Interviewer: The target is a Hedgehog/Intein (Hint) domain-containing protein from Caulobacter.

Target sequence: MLLKGTQIAVDATAFKPIECFQVGDPVSTAGLSLAWNEEFVQFSNGTGDAGPSSAIQLHAGNDSELIGSPEQYVLTSRGLVPMKDISPGDTLIQADGQDAEVLAATMEMLDLGMWSIATSQEFAVSIDKHLLVANGFVVADYALCLALQAGMLPTTISSAGQIA

Starting minibinder: VFDREFFLELFDVEDDEEREAEIDFNGKELRLYAYKEDGKYYIYVYDDDGDERLFIVNFLARDDEDDDETIRNAYEFVLLFFKEVFNQ

In silico complex, binder last:
Amino acid sequence: MLLKGTQIAVDATAFKPIECFQVGDPVSTAGLSLAWNEEFVQFSNGTGDAGPSSAIQLHAGNDSELIGSPEQYVLTSRGLVPMKDISPGDTLIQADGQDAEVLAATMEMLDLGMWSIATSQEFAVSIDKHLLVANGFVVADYALCLALQAGMLPTTISSAGQIA
Amino acid sequence: VFDREFFLELFDVEDDEEREAEIDFNGKELRLYAYKEDGKYYIYVYDDDGDERLFIVNFLARDDEDDDETIRNAYEFVLLFFKEVFNQ
């Protein structure tokens, strides 16, 4: 899940806060090719406006920040990794495929709401259509996060940029 | 008990009608308000131990499914969300 106010890409130029997505809304998605296309939100959940929430805060070298729950998966140079396992020196992937180095990673209890959206209401069977852009970074949607947590999909990236 | 049959019955309402239910989830008493409108399904959850928290879940009817199939397919996600939120 991601912090209330996290900016999610609707298309190539438009963003809105994660908590403002309604089911049926358009959202920009991709697979590992980072070919961003329109899909529609099929599932949305949130803890409202407040916590307490266990949160991981990532600061990157491009002055961008990503805040989410420990179990939120993010695309890195070493694959899809839950935020709790990201450390300084790891590399986050941006929407255009460019890298951003993690400069700091902290765990905090925040009095802030956590939200998710997904392009399906069933476990992801592939990465395709389940990657989102969140604050400029490539992240897994809720359906893909749940599939990864359940061990239903591999977390490592092949040399062809696809999970087998 | 929060099982698939309970979840299906929770949405046995007309559009714009609200269903209230109370459940015990892992020893926590929860009040659920479920409603549907225009193929969209909504659950609002309150835990009422004096510091009421609002949780929101929404999902969409699929064009190729009836209501019962849509609700059954969403159950696992809602259950896993509840486990994430209420097992802390």

Designer: Every structure and binding outcome here is predicted rather than measured.

Interviewer: The first mutant is D15→E, in a binder loop that makes no lasting contact with the target. What happens?

Designer: Predicted affinity falls, so the starting design remains the reference, our best so far. E15 doesn't engage the target either. An unfavorable pairing of binder E65 with target E122 disappears, so the contacts don't explain the drop.

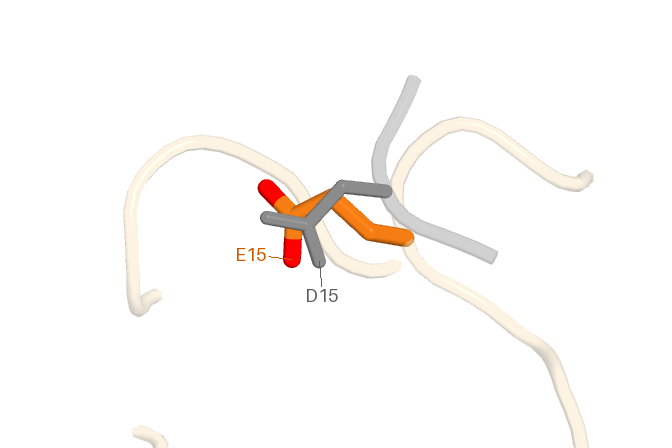
Binder D15→E, with the old side chain gray and the new one orange; target residues, blue in close-ups, are too distant to appear. These views use one predicted model apiece and draw its polar contacts as dashes; some don't hold up in repeat predictions, and the text doesn't count them.

Interviewer: What about F77→L? In helix 2, that ring lies against target F43, Q121, E122, F123, A143 and L146.

Designer: Predicted affinity rises, and this becomes the reference. Leucine keeps all those partners, and binder F81 gains contact with target Y142, although binder F59 loses target F43 and binder N73 loses its hydrogen bond to target E122. A smaller, still hydrophobic side chain may let the helix settle more comfortably on this largely nonpolar patch.

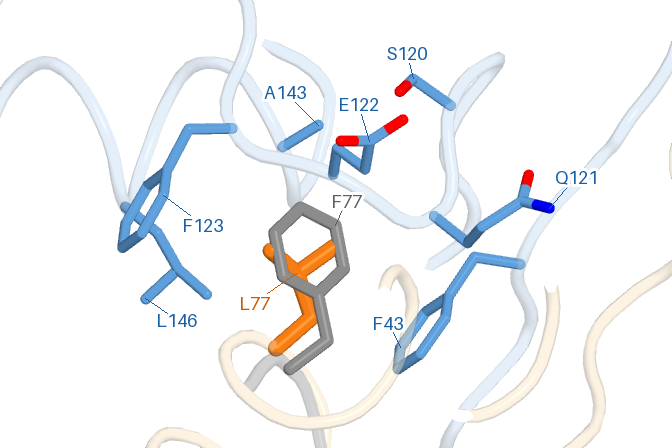
Binder F77→L among target F43, Q121, E122, F123, A143 and L146.

Interviewer: And K40→L, in strand 3, where lysine rests on target V23?

Designer: That is predicted to diminish binding, so K40 stays. Leucine still meets V23, but a backbone hydrogen bond between binder L54 and target G48 is lost. Lysine may suit this spot because its carbon chain can touch valine while its charged tip stays in water.

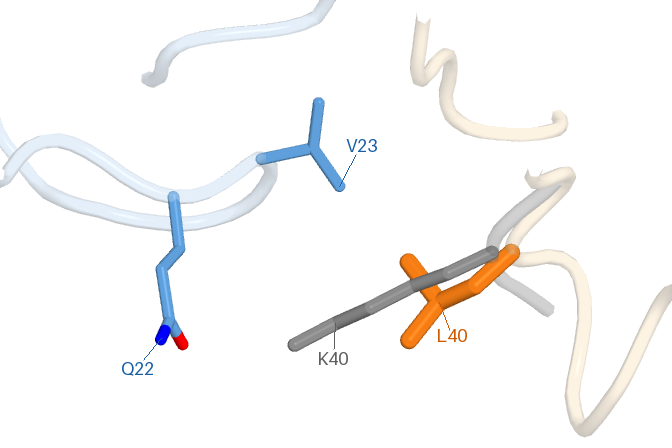
Binder K40→L beside target Q22 and V23.

Interviewer: Take D16→G, F55→A and E76→K together. Loop residue D16 is off the interface, F55 in strand 4 touches target T47, and E76 in helix 2 touches target F123.

Designer: The combination is predicted to boost binding, and the new reference carries all three alongside L77. G16 stays clear of the target, A55 only grazes target G46 and T47, and K76 keeps F123. The bond from binder L54 to target G48 goes here too, so it appears dispensable. Less bulk on the strand or less negative charge might help, but no single mutation can take the credit.

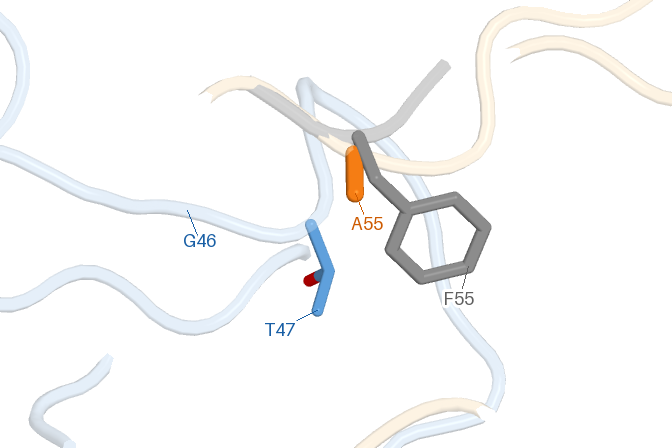
Binder F55→A beside target G46 and T47.

Interviewer: How does F6→E fare? That helix 1 residue has no regular partner on the target.

Designer: Predicted affinity is about the same, and the reference stands. Glutamate finds no partner either, which probably explains why such different chemistry matters so little.

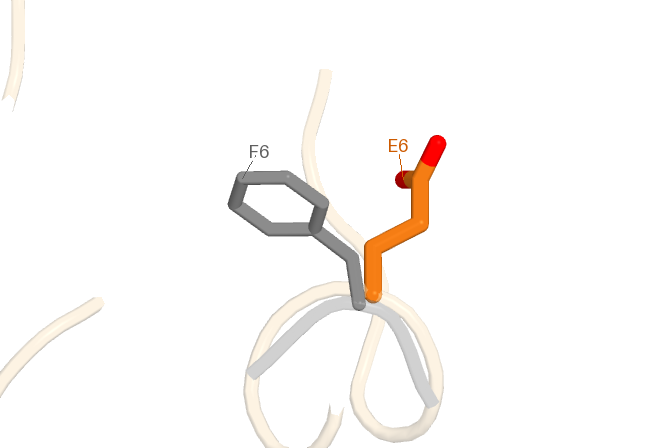
Binder F6→E, with no target residue near enough to show.

Interviewer: And A34→G, in strand 2, also outside the interface?

Designer: Predicted binding hardly moves, so A34 stays. Glycine remains out of contact. Binder R62 now leans on target Q121, apparently to little effect.

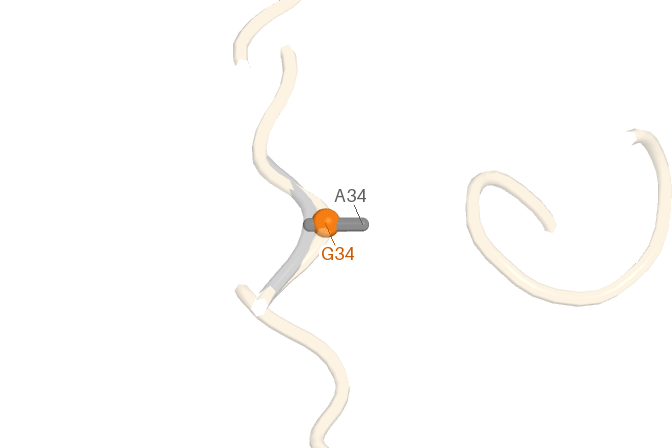
Binder A34→G, with no target residue in range.

Interviewer: What of T70→Q, A74→V and L80→A, all in helix 2? T70 brushes target Q121, A74 sits against it, and L80 meets target F123 and L146.

Designer: Predicted affinity holds level, and the reference is unchanged. Q70 hydrogen-bonds to Q121, and V74 adds target F43. However, A80 keeps only L146, and binder L77 loses target A143 and L146. Gains along one part of the helix may cancel losses along another.

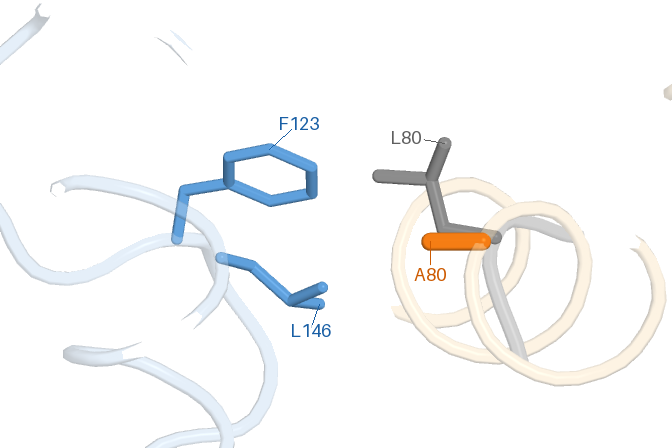
Binder L80→A beside target F123 and L146.

Interviewer: Consider F59→Y, L80→F and F81→Y. F59 in strand 4 touches target F43. In helix 2, L80 touches target F123 and L146, while F81 covers target M1, N45, G46 and Y142.

Designer: Predicted affinity falls sharply, and none is kept. The binder can't be placed reliably, so there are no new contacts to read. Burying hydroxyls or adding bulk could disrupt a close hydrophobic fit, but the three effects can't be separated.

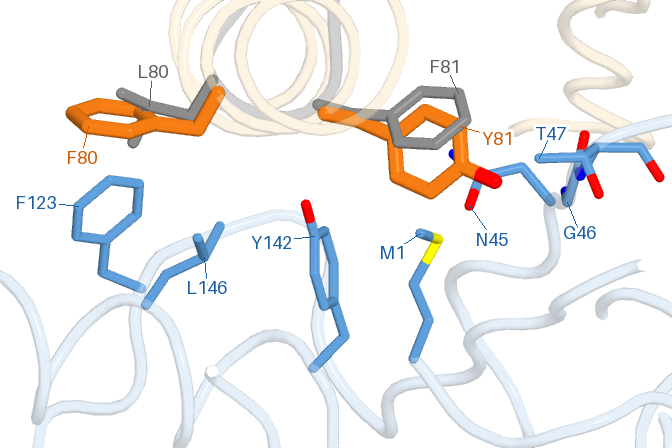
Binder F81→Y and L80→F with target M1, N45, G46, F123, Y142 and L146.

Interviewer: What about F81→R alone, replacing that ring against target M1, N45, G46 and Y142?

Designer: It is predicted to diminish binding greatly, so F81 stays. Arginine still reaches M1, N45 and Y142 and hydrogen-bonds to N45, but loses G46. Binder L77, E84 and V85 also lose their contacts with target A143, M1 and T47, respectively. New hydrogen bonding probably can't repay the cost of putting a charge where a nonpolar ring fits.

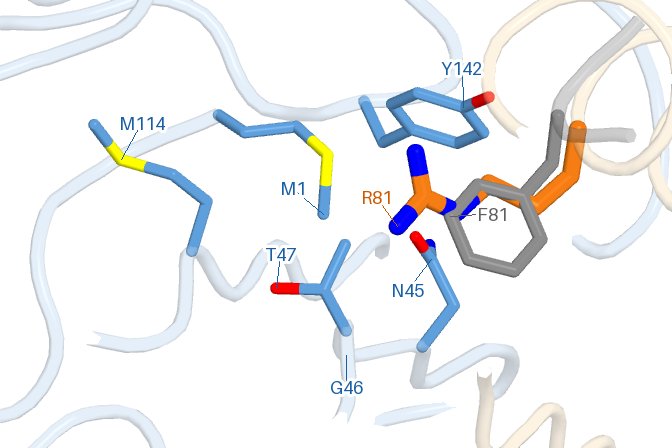
Binder F81→R among target M1, N45, G46, T47 and Y142.

Interviewer: And V1→D, at the binder's N-terminus, which doesn't engage the target?

Designer: There is no real change in predicted affinity, and V1 remains. Aspartate also lacks a partner, so its charge is probably too remote to matter.

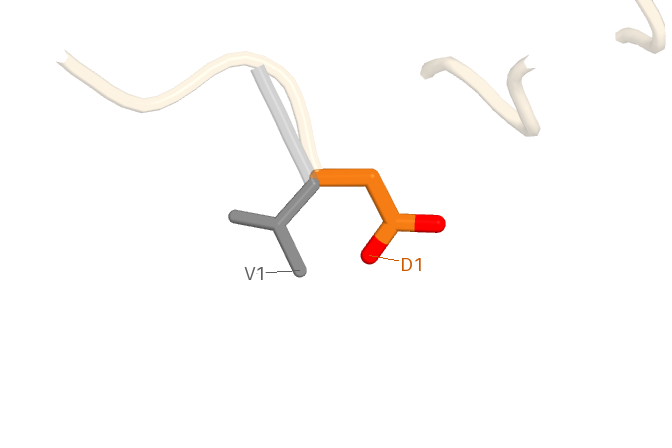
Binder V1→D, with no target residue close by.

Interviewer: Now F59→Y, L60→F and L77→V. F59 touches target F43. Its strand neighbor L60 touches target V23 and Q42, pairing backbones with Q42, and L77 fills the patch around target F43 and F123.

Designer: Predicted affinity falls steeply, leaving the reference in place. Y59 adds target Q121. F60 keeps its neighbors but trades the Q42 backbone pairing for a bond to Q121. V77 loses target Q121 and A143 while gaining Y142. Despite new hydrogen bonds elsewhere, disturbed strand pairing or an underfilled patch may be costly, and the tyrosine could contribute too.

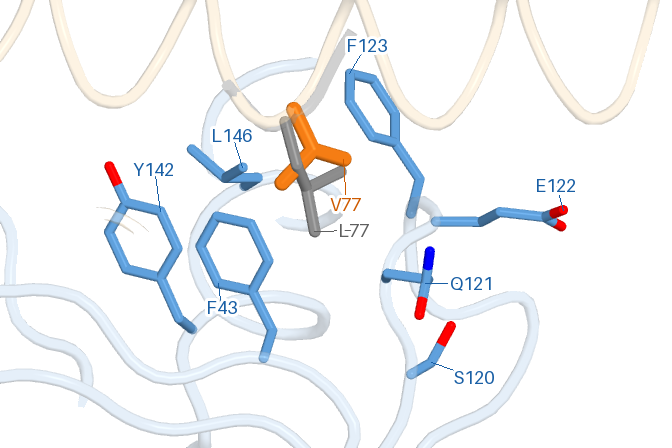
Binder L77→V among target F43, Q121, E122, F123, Y142 and L146.

Interviewer: What does L54→F do? This strand 4 leucine just skims target G46 and T47.

Designer: The mutation is predicted to diminish binding and is dropped. The ring also skims target G48 and A50 but sits firmly against nothing. It may be adding bulk where there is no pocket to receive it.

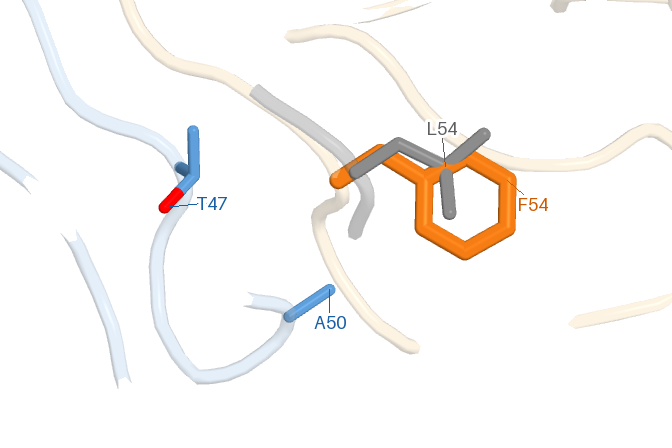
Binder L54→F near target T47 and A50.

Interviewer: How about R53→Q, I56→V and E84→K? Loop residue R53 grazes target T47 and D49, and I56 in strand 4 pairs backbones with target G46. E84 in helix 2 touches target M1 and hydrogen-bonds to target Y142.

Designer: Together they leave predicted affinity roughly unchanged, and none is adopted. Q53 brushes target G48, while V56 keeps the backbone bond and rests on target G46 and W115. K84 switches to a hydrogen bond with target S69 and a salt bridge with target E71, and binder F81 loses Y142. This looks like an even exchange of partners.

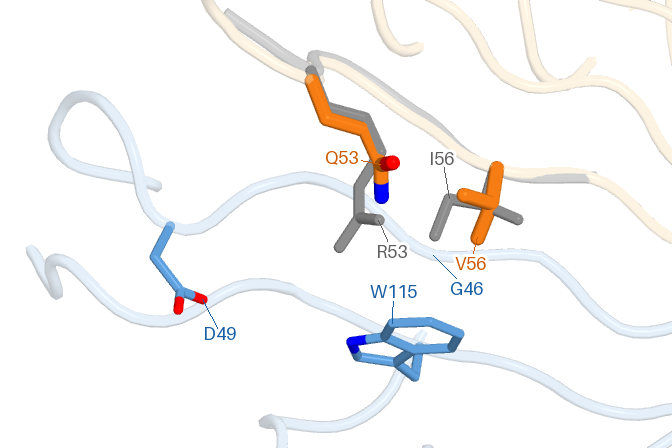
Binder I56→V and R53→Q with target G46, D49 and W115.

Interviewer: And F59→L, E65→Q and F81→I? F59 meets target F43, loop residue E65 lightly touches target Q121, and F81 lies on target M1, N45, G46 and Y142.

Designer: This mutant is predicted to diminish binding severely, so the reference holds. No dependable bound arrangement emerges. Aliphatic side chains may be poor substitutes for the two flat rings, though no one mutation can be blamed.

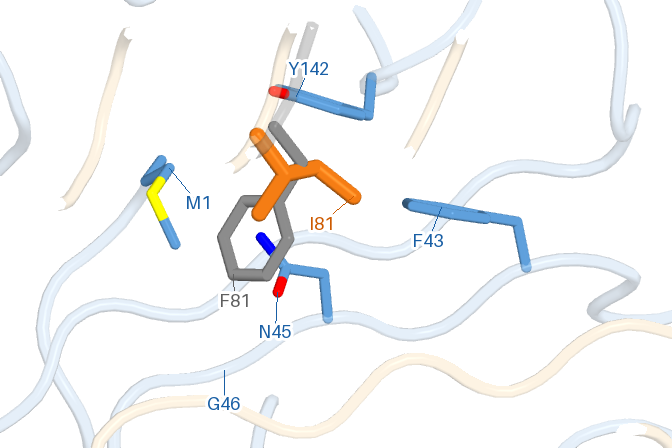
Binder F81→I with target M1, F43, N45, G46 and Y142.

Interviewer: What about R53→Q by itself, given arginine's faint contact with target T47 and D49?

Designer: Predicted binding stays much as it is, and R53 is retained. Glutamine makes no persistent contact, suggesting that arginine gains little from being near the acidic D49.

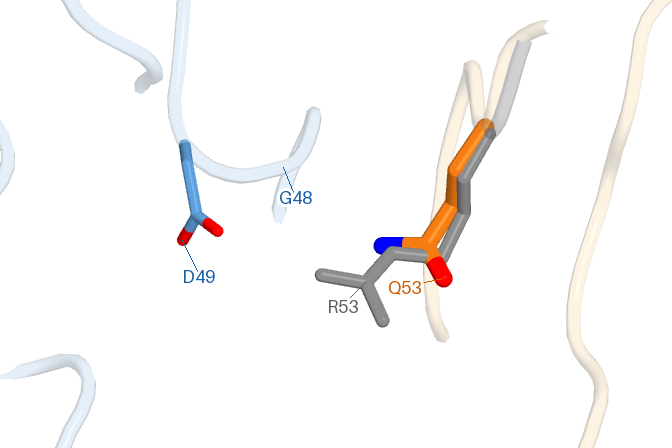
Binder R53→Q near target G48 and D49.

Interviewer: And D51→T, a nearby loop position without a stable target partner?

Designer: Predicted affinity is essentially flat, so D51 stays. Threonine has no partner either, and a new hydrogen bond from binder E65 to target Q121 seems to add little.

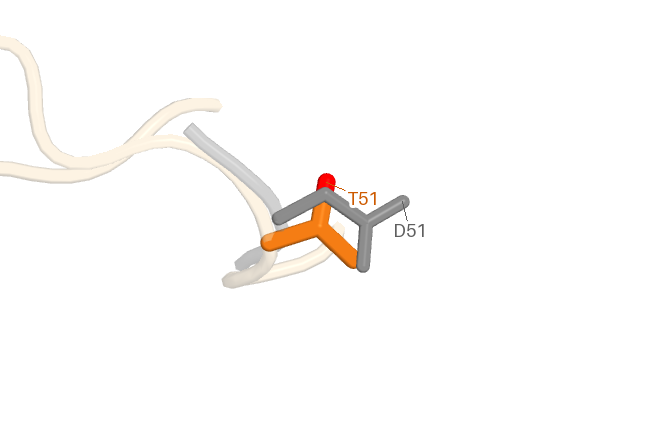
Binder D51→T, with no target residue close enough to appear.

Interviewer: What happens with K76→F, where the helix 2 lysine lies against target F123?

Designer: Predicted affinity neither rises nor falls appreciably, and K76 remains. Phenylalanine touches F123, as glutamate and lysine both do, so that contact apparently doesn't need a ring.

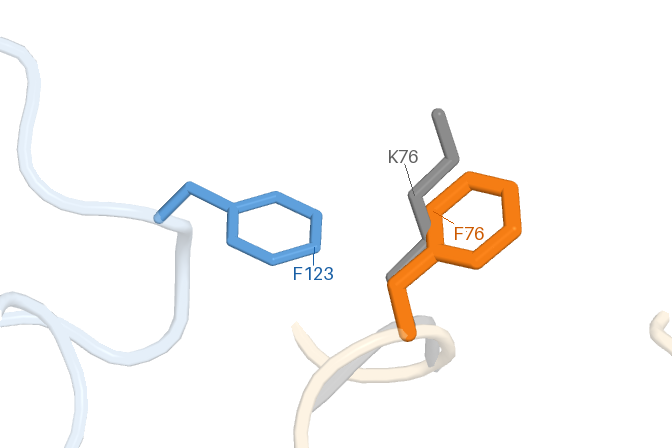
Binder K76→F beside target F123.

Interviewer: Take V57→L, T70→N and L77→W. V57 in strand 4 touches target F43, T70 brushes target Q121, and L77 occupies the patch around target F43 and F123.

Designer: Predicted affinity falls a long way, and the reference stands. L57 moves from F43 to target N45, while N70 still only brushes Q121. W77 adds target A118 and Y142, but binder N73, A74 and F81 lose target E122, Q121 and Y142, respectively. Tryptophan may wedge the helix away, although the strand mutation could also be responsible.

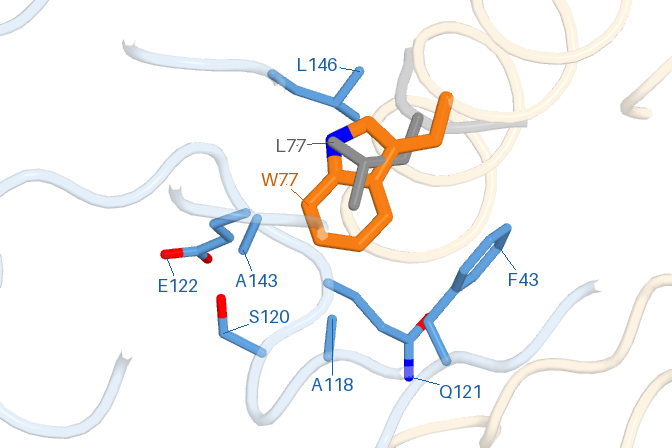
Binder L77→W among target F43, A118, Q121, E122, A143 and L146.

Interviewer: Which design comes out best overall?

Designer: The one carrying D16→G, F55→A, E76→K and F77→L. Its predicted affinity is far above that of the start, and its interface is modelled with confidence.

Final sequence: VFDREFFLELFDVEDGEEREAEIDFNGKELRLYAYKEDGKYYIYVYDDDGDERLAIVNFLARDDEDDDETIRNAYKLVLLFFKEVFNQ

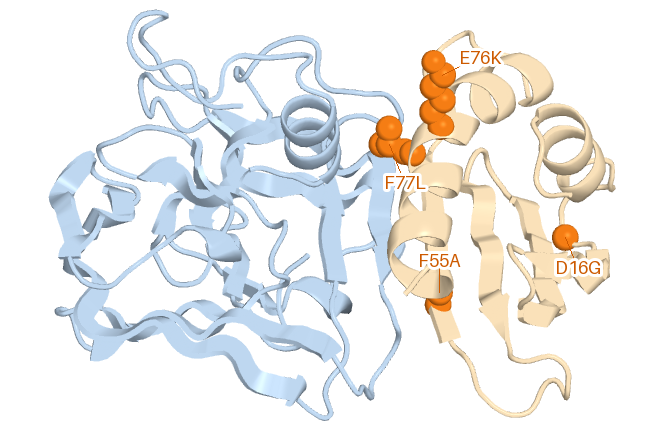
The final complex, with the target pale blue, the binder pale orange and side chains that differ from the start as orange spheres.

Interviewer: So what does this target want from a binder?

Designer: The predictions favor a paired strand beside a closely fitting hydrophobic helix face. Binder I56, N58 and L60 make backbone hydrogen bonds with target G46, S44 and Q42. Nonpolar binder V57, F59 and V78 gather around target F43, and lysine is preferred to leucine at binder position 40, beside target V23.

On the helix, they favor leucine over phenylalanine at 77, and phenylalanine at 81, against target M1, N45, G46 and Y142. Every mutant replacing F81 has much lower predicted affinity, though only arginine is seen alone. Binder L80 covers target F123 and L146, while binder R62 and E84 supply polar links to target E122 and Y142. Position 76 accepts either lysine or a ring.

The predictions argue against arginine at 81 and a ring at 54. They also caution against valine or tryptophan at 77 and against replacing F59, though that evidence comes only from combinations. Extra contacts alone are a poor guide: the predictions favor keeping the strand and helix seated together.